# Tuning a minibinder against a HEAT repeat protein

The target is a HEAT repeat domain-containing protein from unclassified Elusimicrobiota, possibly just one domain of it: MQIKIPKFMMKKGVVIRVNPKPLDSAAPQQPEKPKTSQEDDLRKKSTPALIDSLNDNDPFIRSVAAEVLGRLKEKVAVDELIAALKDHSKHVREKAAIALGHIGDKSAVPALIESLNDESEEVRVTVAGVLGHLHDKMAVPALIQALSDPSPLARMKAAISLGIIKDPAAVTPLFNTLKDENELVRKYACEALGNIGRPAVPALLLALRDDRVRAHAAQSLIKIK

The starting binder has 92 residues: GTIEFEESLGKFKLSIRVTRGRVVVTVIETDDNGKRMQYTVDVEWDPNEGDERDNTKYAIFIIRRVFIELLGNVDVLLLLVSALIYVMEELQ

Predicted structure:
Amino acid sequence: MQIKIPKFMMKKGVVIRVNPKPLDSAAPQQPEKPKTSQEDDLRKKSTPALIDSLNDNDPFIRSVAAEVLGRLKEKVAVDELIAALKDHSKHVREKAAIALGHIGDKSAVPALIESLNDESEEVRVTVAGVLGHLHDKMAVPALIQALSDPSPLARMKAAISLGIIKDPAAVTPLFNTLKDENELVRKYACEALGNIGRPAVPALLLALRDDRVRAHAAQSLIKIK
Amino acid sequence: GTIEFEESLGKFKLSIRVTRGRVVVTVIETDDNGKRMQYTVDVEWDPNEGDERDNTKYAIFIIRRVFIELLGNVDVLLLLVSALIYVMEELQ
């Protein structure tokens, strides 16, 4: 297992040991308190501390706080995570986007749309995927623009996400993306057309004439009912 | 001195021990059949380098990151946040 550690901790002679092992002891006593009540008590203390950690001076601490808030699905942290989309650290911005995707609150969609213009390729790729996961048609015009991103990974992720959202407005832009220089971008644009379904059939029929995507177009047409 | 804390949530029991230059977290998972699995994460550093309170905080965040990869379990993550709150109050 590889664990990413801040470089300053590596300079301090940090040693990390991880030791999983089974125990041969007798069956443990069950907790008396219901898990739901105990979990609520822990969240009452933990959530404010995690939100405060989003403002820590150290980007490692901010990024771990964002990741934990997302995994806990803490909806009360959505505004703070939206603010973290503008963090100086690209790692914090990426973790904030992922966390907003885990939480699933569509109120974050406008801020995530703005993050499609992030200077970092990794953030743009992640945000394009998160917008697909959130499945809000508000993102469709911005994802269409992302089909022209300088990064082939971002173009690919935008195509995938447009196929997940299934808005027919994406058919013509995805058809134009079948001319992309990158083979994977062409493949996923064609798959996205198939996922959109019947509105994409005329575009997929035209795509059969293009040797570079003919097999993908045929496969997408077979899957449309 | 030594700071010790333990707490349980669901099928997990978390224990943390903090000494100068070292943090050890132990998580014990008990399944429905009573079978137990122990996970120990031990972080050491040179106690003469940097601020001890800051290093302890960073060690616990490293341990959080380790447990995300090792178990990825919400209950364990909540227990780790609770442990940090306790430890940082004791270090004041």

Every structure and binding outcome here comes from computer prediction, with nothing measured in the lab.

The site has three main parts. The binder's fourth strand pairs with an extended stretch of the target, from V15 to L23. Its first helix lies between the target's N-terminal residues and the surface running from target D56 to R71. Its second helix rests against the target's E39 to L50 region and L72.

Each mutant is compared with the current lead, which begins as the starting binder.

## L77D and V81Y

On the second helix, binder L77 rests against target R71, and V81 against target S46 and L50. The pair's predicted effect on binding is about neutral, so the lead stays.

The aspartate forms a salt bridge with target R71, while the tyrosine hydrogen-bonds to target S53 and the A49 backbone. These gains may only offset the cost of burying polar groups.

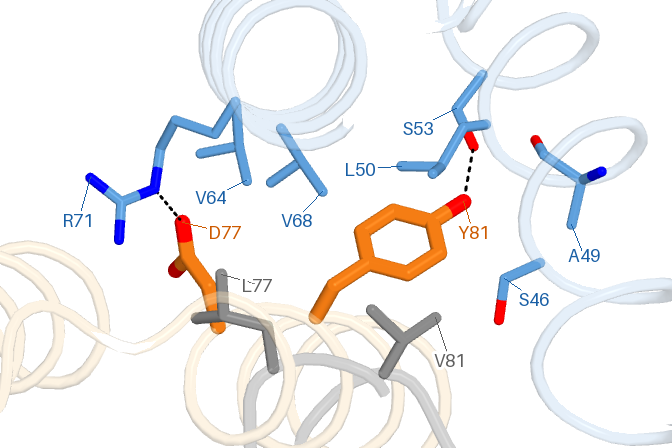
V81Y and L77D near target A49, L50, S53 and R71, with old side chains gray, new ones orange and target residues blue. Only one of the repeated predictions is pictured each time, with dashes for its possible hydrogen bonds; a bond that most other predictions lack is treated as absent in the text.

## I68V and L78Q

Binder I68, on the first helix, touches target E67 and R71. L78, on the second, nestles among target E39, R43 and L72. With these substitutions, predicted affinity falls sharply.

No reliable bound structure emerges. A smaller side chain at 68 and a polar one at 78 could each weaken hydrophobic packing.

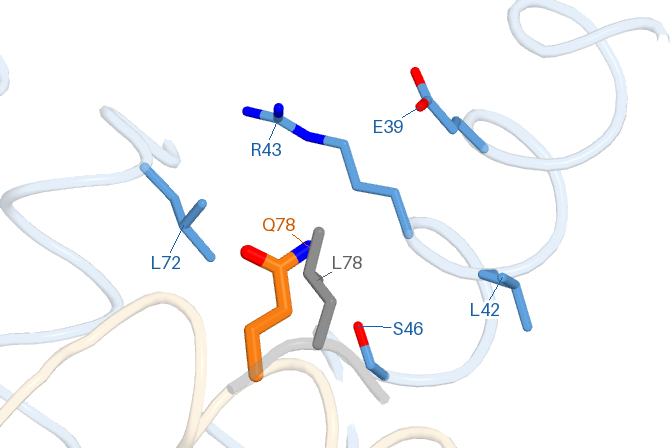
L78Q with target E39, L42, R43, S46 and L72.

## M37F and D75E

Binder M37, on the pairing strand, covers target P20, K21 and P22. D75, on the second helix, pairs with target K35 but sits near the like-charged E39. For predicted binding, the combination is very harmful.

Phenylalanine keeps only target P22, and glutamate finds no lasting partner. Flexible methionine may follow this proline-rich stretch better than a rigid ring.

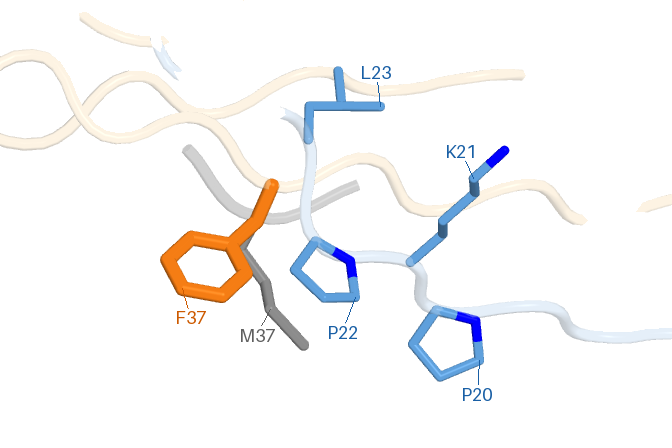
M37F beside target P20, K21, P22 and L23.

## G34Q and Y58N

Binder G34, on the fourth strand, grazes target A27. Y58, on the first helix, contacts target F8, M9 and I61 and hydrogen-bonds to target D58. In this mutant, modelled binding appears greatly diminished.

The binder cannot be placed with confidence. Asparagine may be too short to stand in for tyrosine, or position 34 may need glycine's flexibility.

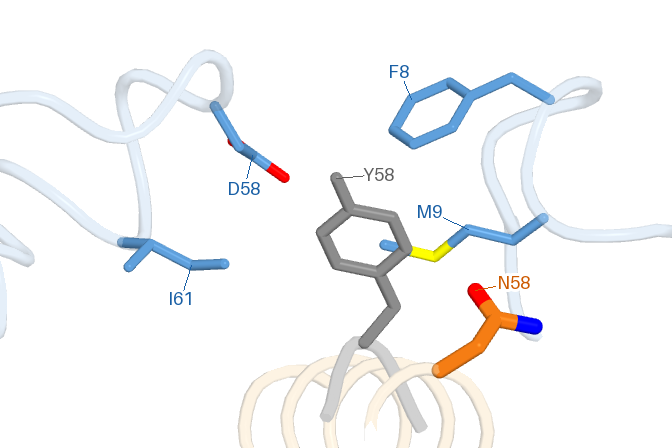
Y58N with target F8, M9, D58 and I61.

## V66F and V81Q

Binder V66, on the first helix, touches target I3, and V81 meets target S46 and L50. The predicted effect on binding is strongly unfavorable.

There is no dependable complex to inspect. Phenylalanine could crowd the target's N-terminus, while glutamine may be a poor partner for target L50.

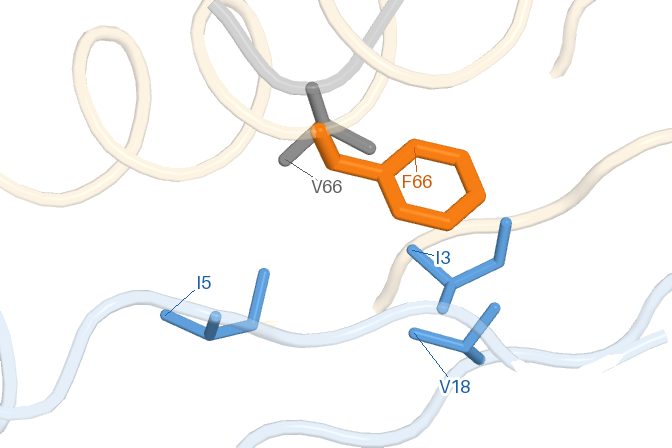
V66F near target I3, I5 and V18.

## Y58F and A59M

Binder Y58 offers its hydroxyl to target D58, and neighboring A59 only brushes target M9. When both are replaced, expected affinity drops.

Phenylalanine contacts target M9, K11 and F60, and methionine reaches target V14. The lost hydrogen bond is a plausible cost, as is the contact that binder I62 loses with target I16.

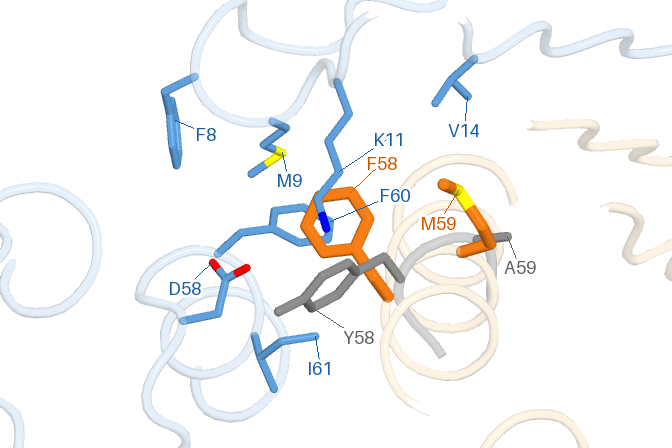
Y58F and A59M among target M9, K11, V14, D58 and F60.

## Y58R and F61M

This mutant replaces Y58, the partner of target D58, along with binder F61, which lies a turn away against target F60, I61 and V64. The combination is predicted to harm binding.

Arginine makes a salt bridge with target D58, and methionine keeps the ring's neighbors. The contacts offer no clear explanation, though methionine may fill this hydrophobic patch less well.

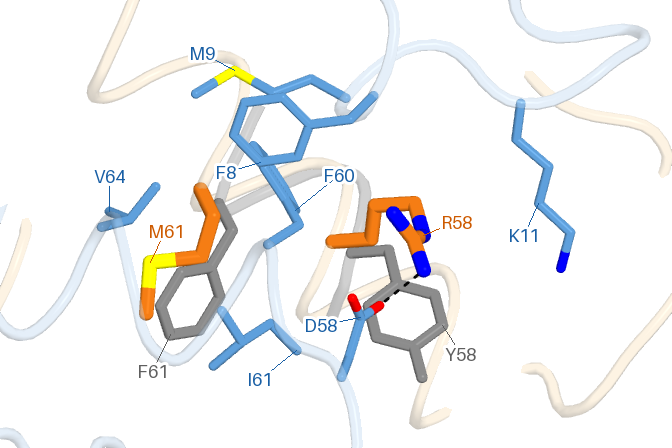
Y58R and F61M with target K11, D58, F60, I61 and V64.

## Y39L and E69Q

Binder Y39, on the pairing strand, leans on target P20. E69, on the first helix, touches target M1 and I3. With both changed, computed binding appears much weaker.

The binder shifts position. Leucine still meets target P20, but glutamine now contacts target K4 and F60, and binder M37 loses target P20. The rearrangement may be the cost, though either substitution could drive it.

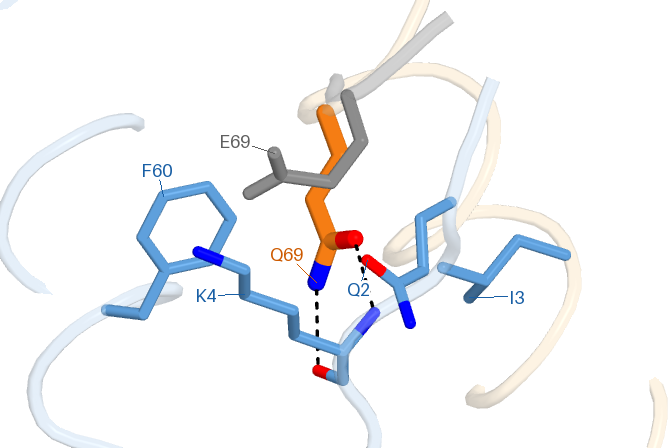
E69Q near target Q2, I3, K4 and F60, with the old binder overlaid on the new pose.

## L9W and V41I

Binder L9, on the first strand, fits against target Q38, E39 and L42. V41, on the pairing strand, meets target V18. The predicted effect is strongly unfavorable.

The binder has no well-defined placement. Both substitutions add bulk, so crowding is a reasonable guess, particularly for tryptophan.

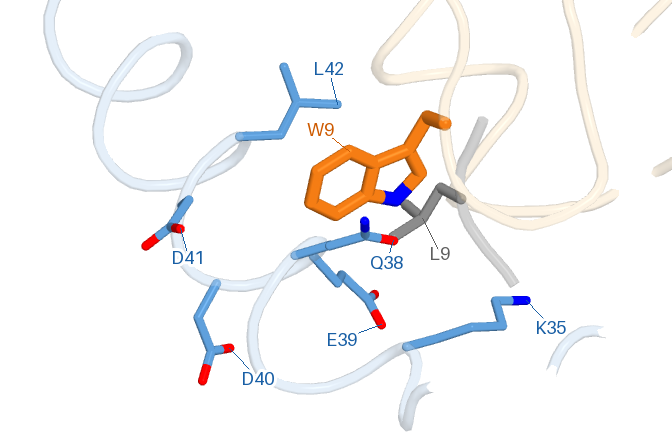
L9W near target K35, Q38, E39 and L42.

## R65L and L78I

Binder R65, on the first helix, forms a salt bridge with target E67 despite lying near target K95. L78 touches target E39, R43 and L72. With these substitutions, predicted affinity declines.

Leucine trades the salt bridge for contact with target I5. Isoleucine meets target L42 and R43 but misses E39 and L72. Both charge pairing and side-chain shape may matter.

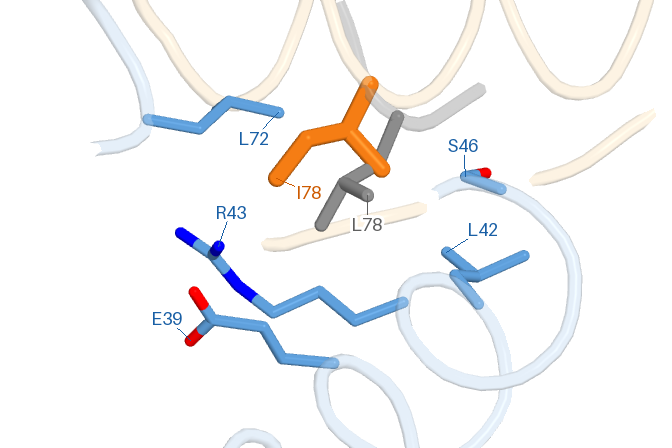
L78I with target E39, L42, R43, S46 and L72.

## D42F and L79Y

Binder D42, on the pairing strand, holds target R17 through backbone bonding and a salt bridge. L79, on the second helix, hardly reaches target L42. For modelled binding, this pair is very damaging.

No trustworthy complex results. Phenylalanine cannot form the salt bridge, and tyrosine might disturb the binder's own packing.

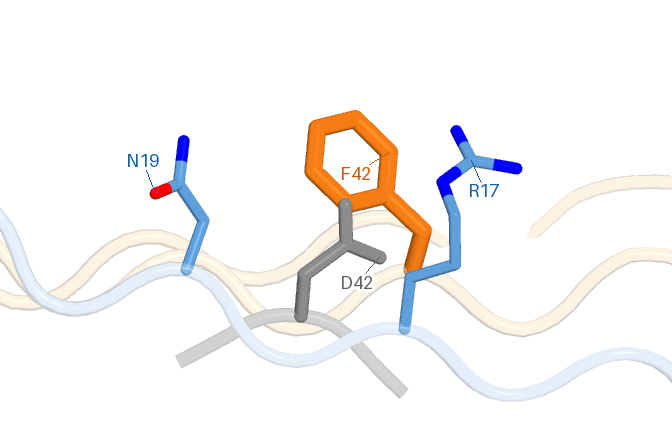
D42F beside target R17 and N19.

## Y58R and D75S

Binder Y58, which hydrogen-bonds to target D58, again becomes arginine. Binder D75, near target K35 and E39, becomes serine. Predicted binding appears enhanced, and this mutant becomes the current lead.

Arginine pairs with target D58, hydrogen-bonds to the target M9 backbone and lies against target K11 and F60. Binder F61 gains target S53 and A65. Serine makes no persistent contact but may relieve repulsion from target E39. The earlier Y58R mutant's loss thus could reflect F61M, though neither substitution here is tested alone.

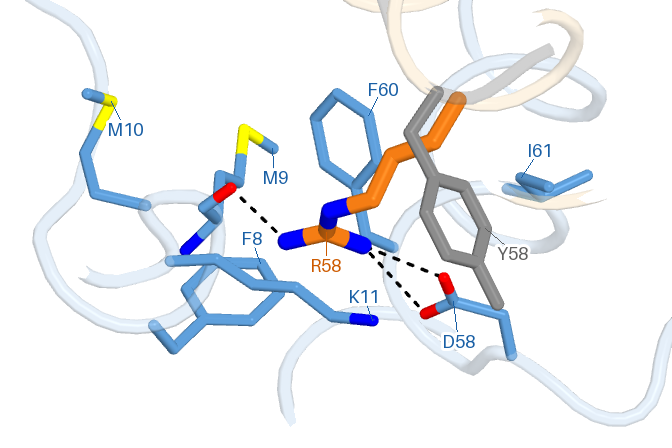
Y58R with target M9, K11, D58 and F60.

## E44T and V74E

Binder E44, on the pairing strand, bonds to the target V15 backbone and forms a salt bridge with target R17. V74, on the second helix, rests on target L72. The predicted effect is strongly unfavorable, and the lead stays.

Threonine keeps the backbone bond, but target R17 loses its salt bridges to binder positions 42 and 44. Glutamate at 74 only skims target R71 and L72, probably because a charge suits the leucine surface poorly.

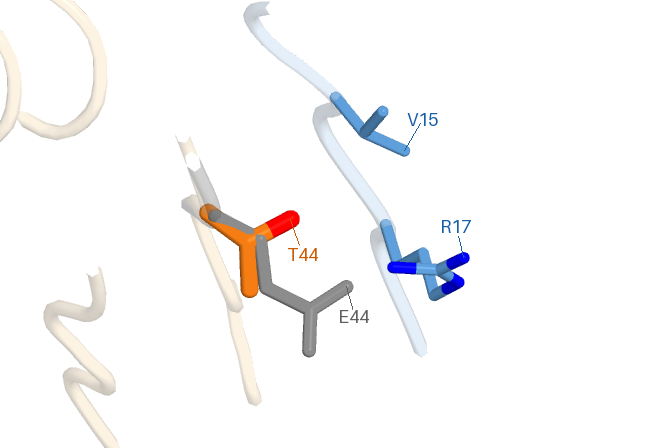
E44T beside target V15 and R17.

## D54E and S75F

Neither binder D54, on the first helix, nor S75, on the second, has a stable target contact. When both are enlarged, expected affinity falls.

Phenylalanine reaches target P34 and E39, but glutamate approaches the like-charged target D56, and binder R64 loses target V64. Repulsion may outweigh the added packing.

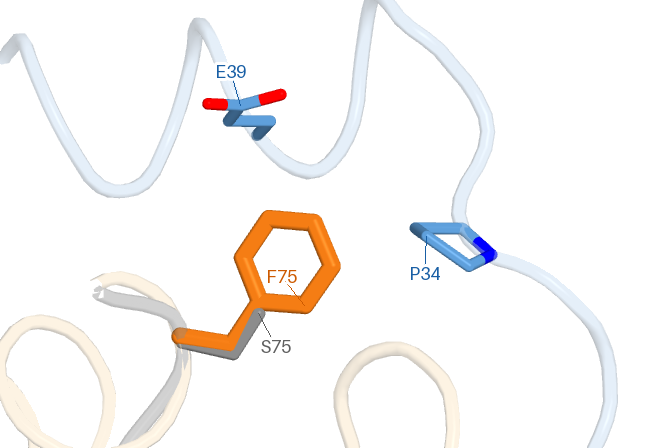
S75F near target P34 and E39.

## E44T and R64I

Binder E44, a partner of target V15 and R17, again becomes threonine. Binder R64, on the first helix, lies against target V64. For predicted binding, the pair is highly beneficial, and this mutant becomes the current lead.

The salt bridges to target R17 disappear again, so they seem dispensable here. Isoleucine keeps the contact with target V64 and probably suits it better than a charged side chain. Both E44T mutants come from the same lead, so their contrast points to V74E as costly, R64I as helpful, or both. E44T's own contribution is unknown.

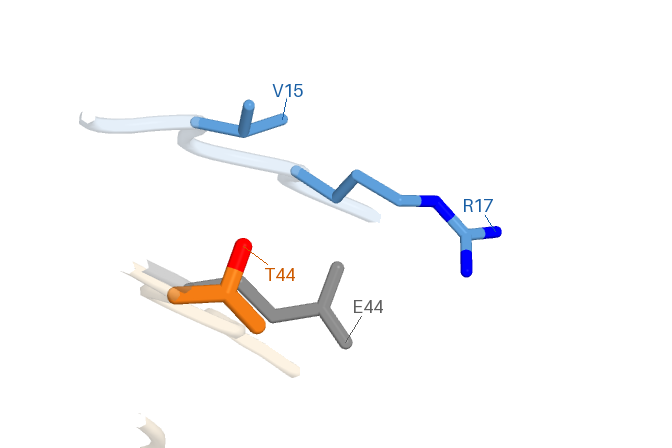
E44T with target V15 and R17.

## V25A and T44S

Binder V25, on the third strand, has no regular target partner, while T44 bonds to the target V15 backbone. Modelled binding appears essentially unaffected, and the lead stays.

Alanine makes no steady contact either, and serine preserves the backbone bond, which needs no particular side chain.

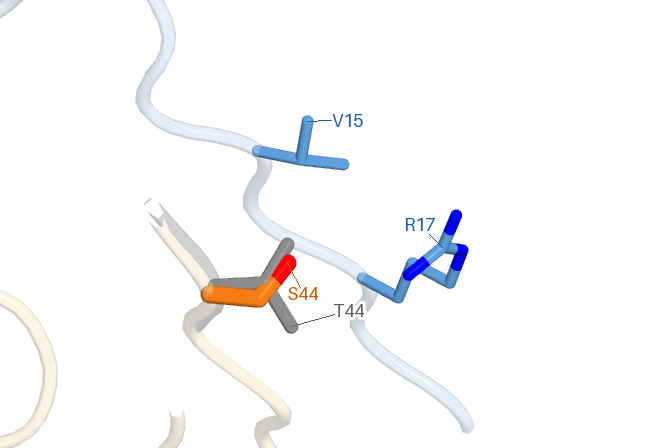
T44S beside target V15 and R17.

## What this target wants

The best design carries E44T, Y58R, R64I and D75S. It has a confidently modelled interface and is predicted to bind far better than the starting binder: GTIEFEESLGKFKLSIRVTRGRVVVTVIETDDNGKRMQYTVDVTWDPNEGDERDNTKRAIFIIIRVFIELLGNVSVLLLLVSALIYVMEELQ

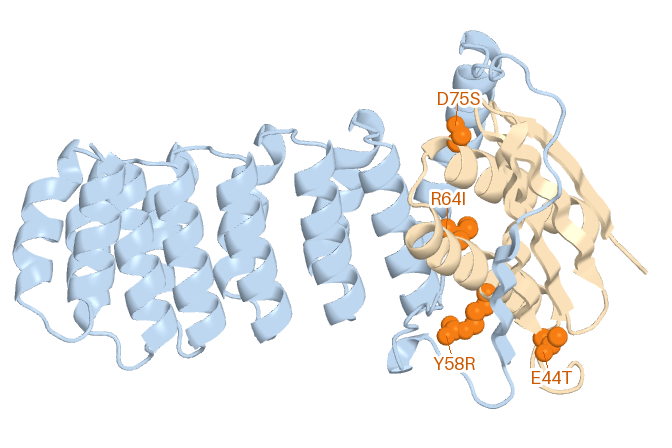
The final complex, with the target pale blue, the binder pale orange and side chains that differ from the start as orange spheres.

The predictions favor keeping the backbone pairing between binder positions 36 to 44 and target V15 to L23, with M37, Y39, V41 and V43 packed alongside. Threonine and serine both appear acceptable at binder position 44.

On the binder's first helix, they favor arginine at 58 facing target D58, R65 facing target E67, and F61 and I64 over the hydrophobic patch around target V64. Moderately sized hydrophobic residues at binder positions 9, 66, 68, 74 and 78 fill out the interface, with a small, neutral residue at 75.

The predictions caution against large rings at binder positions 9, 37, 42 and 66, polar replacements at 74 and 78, and a longer acid near target D56. Because every substitution comes with a partner, these preferences are inferences from pairs.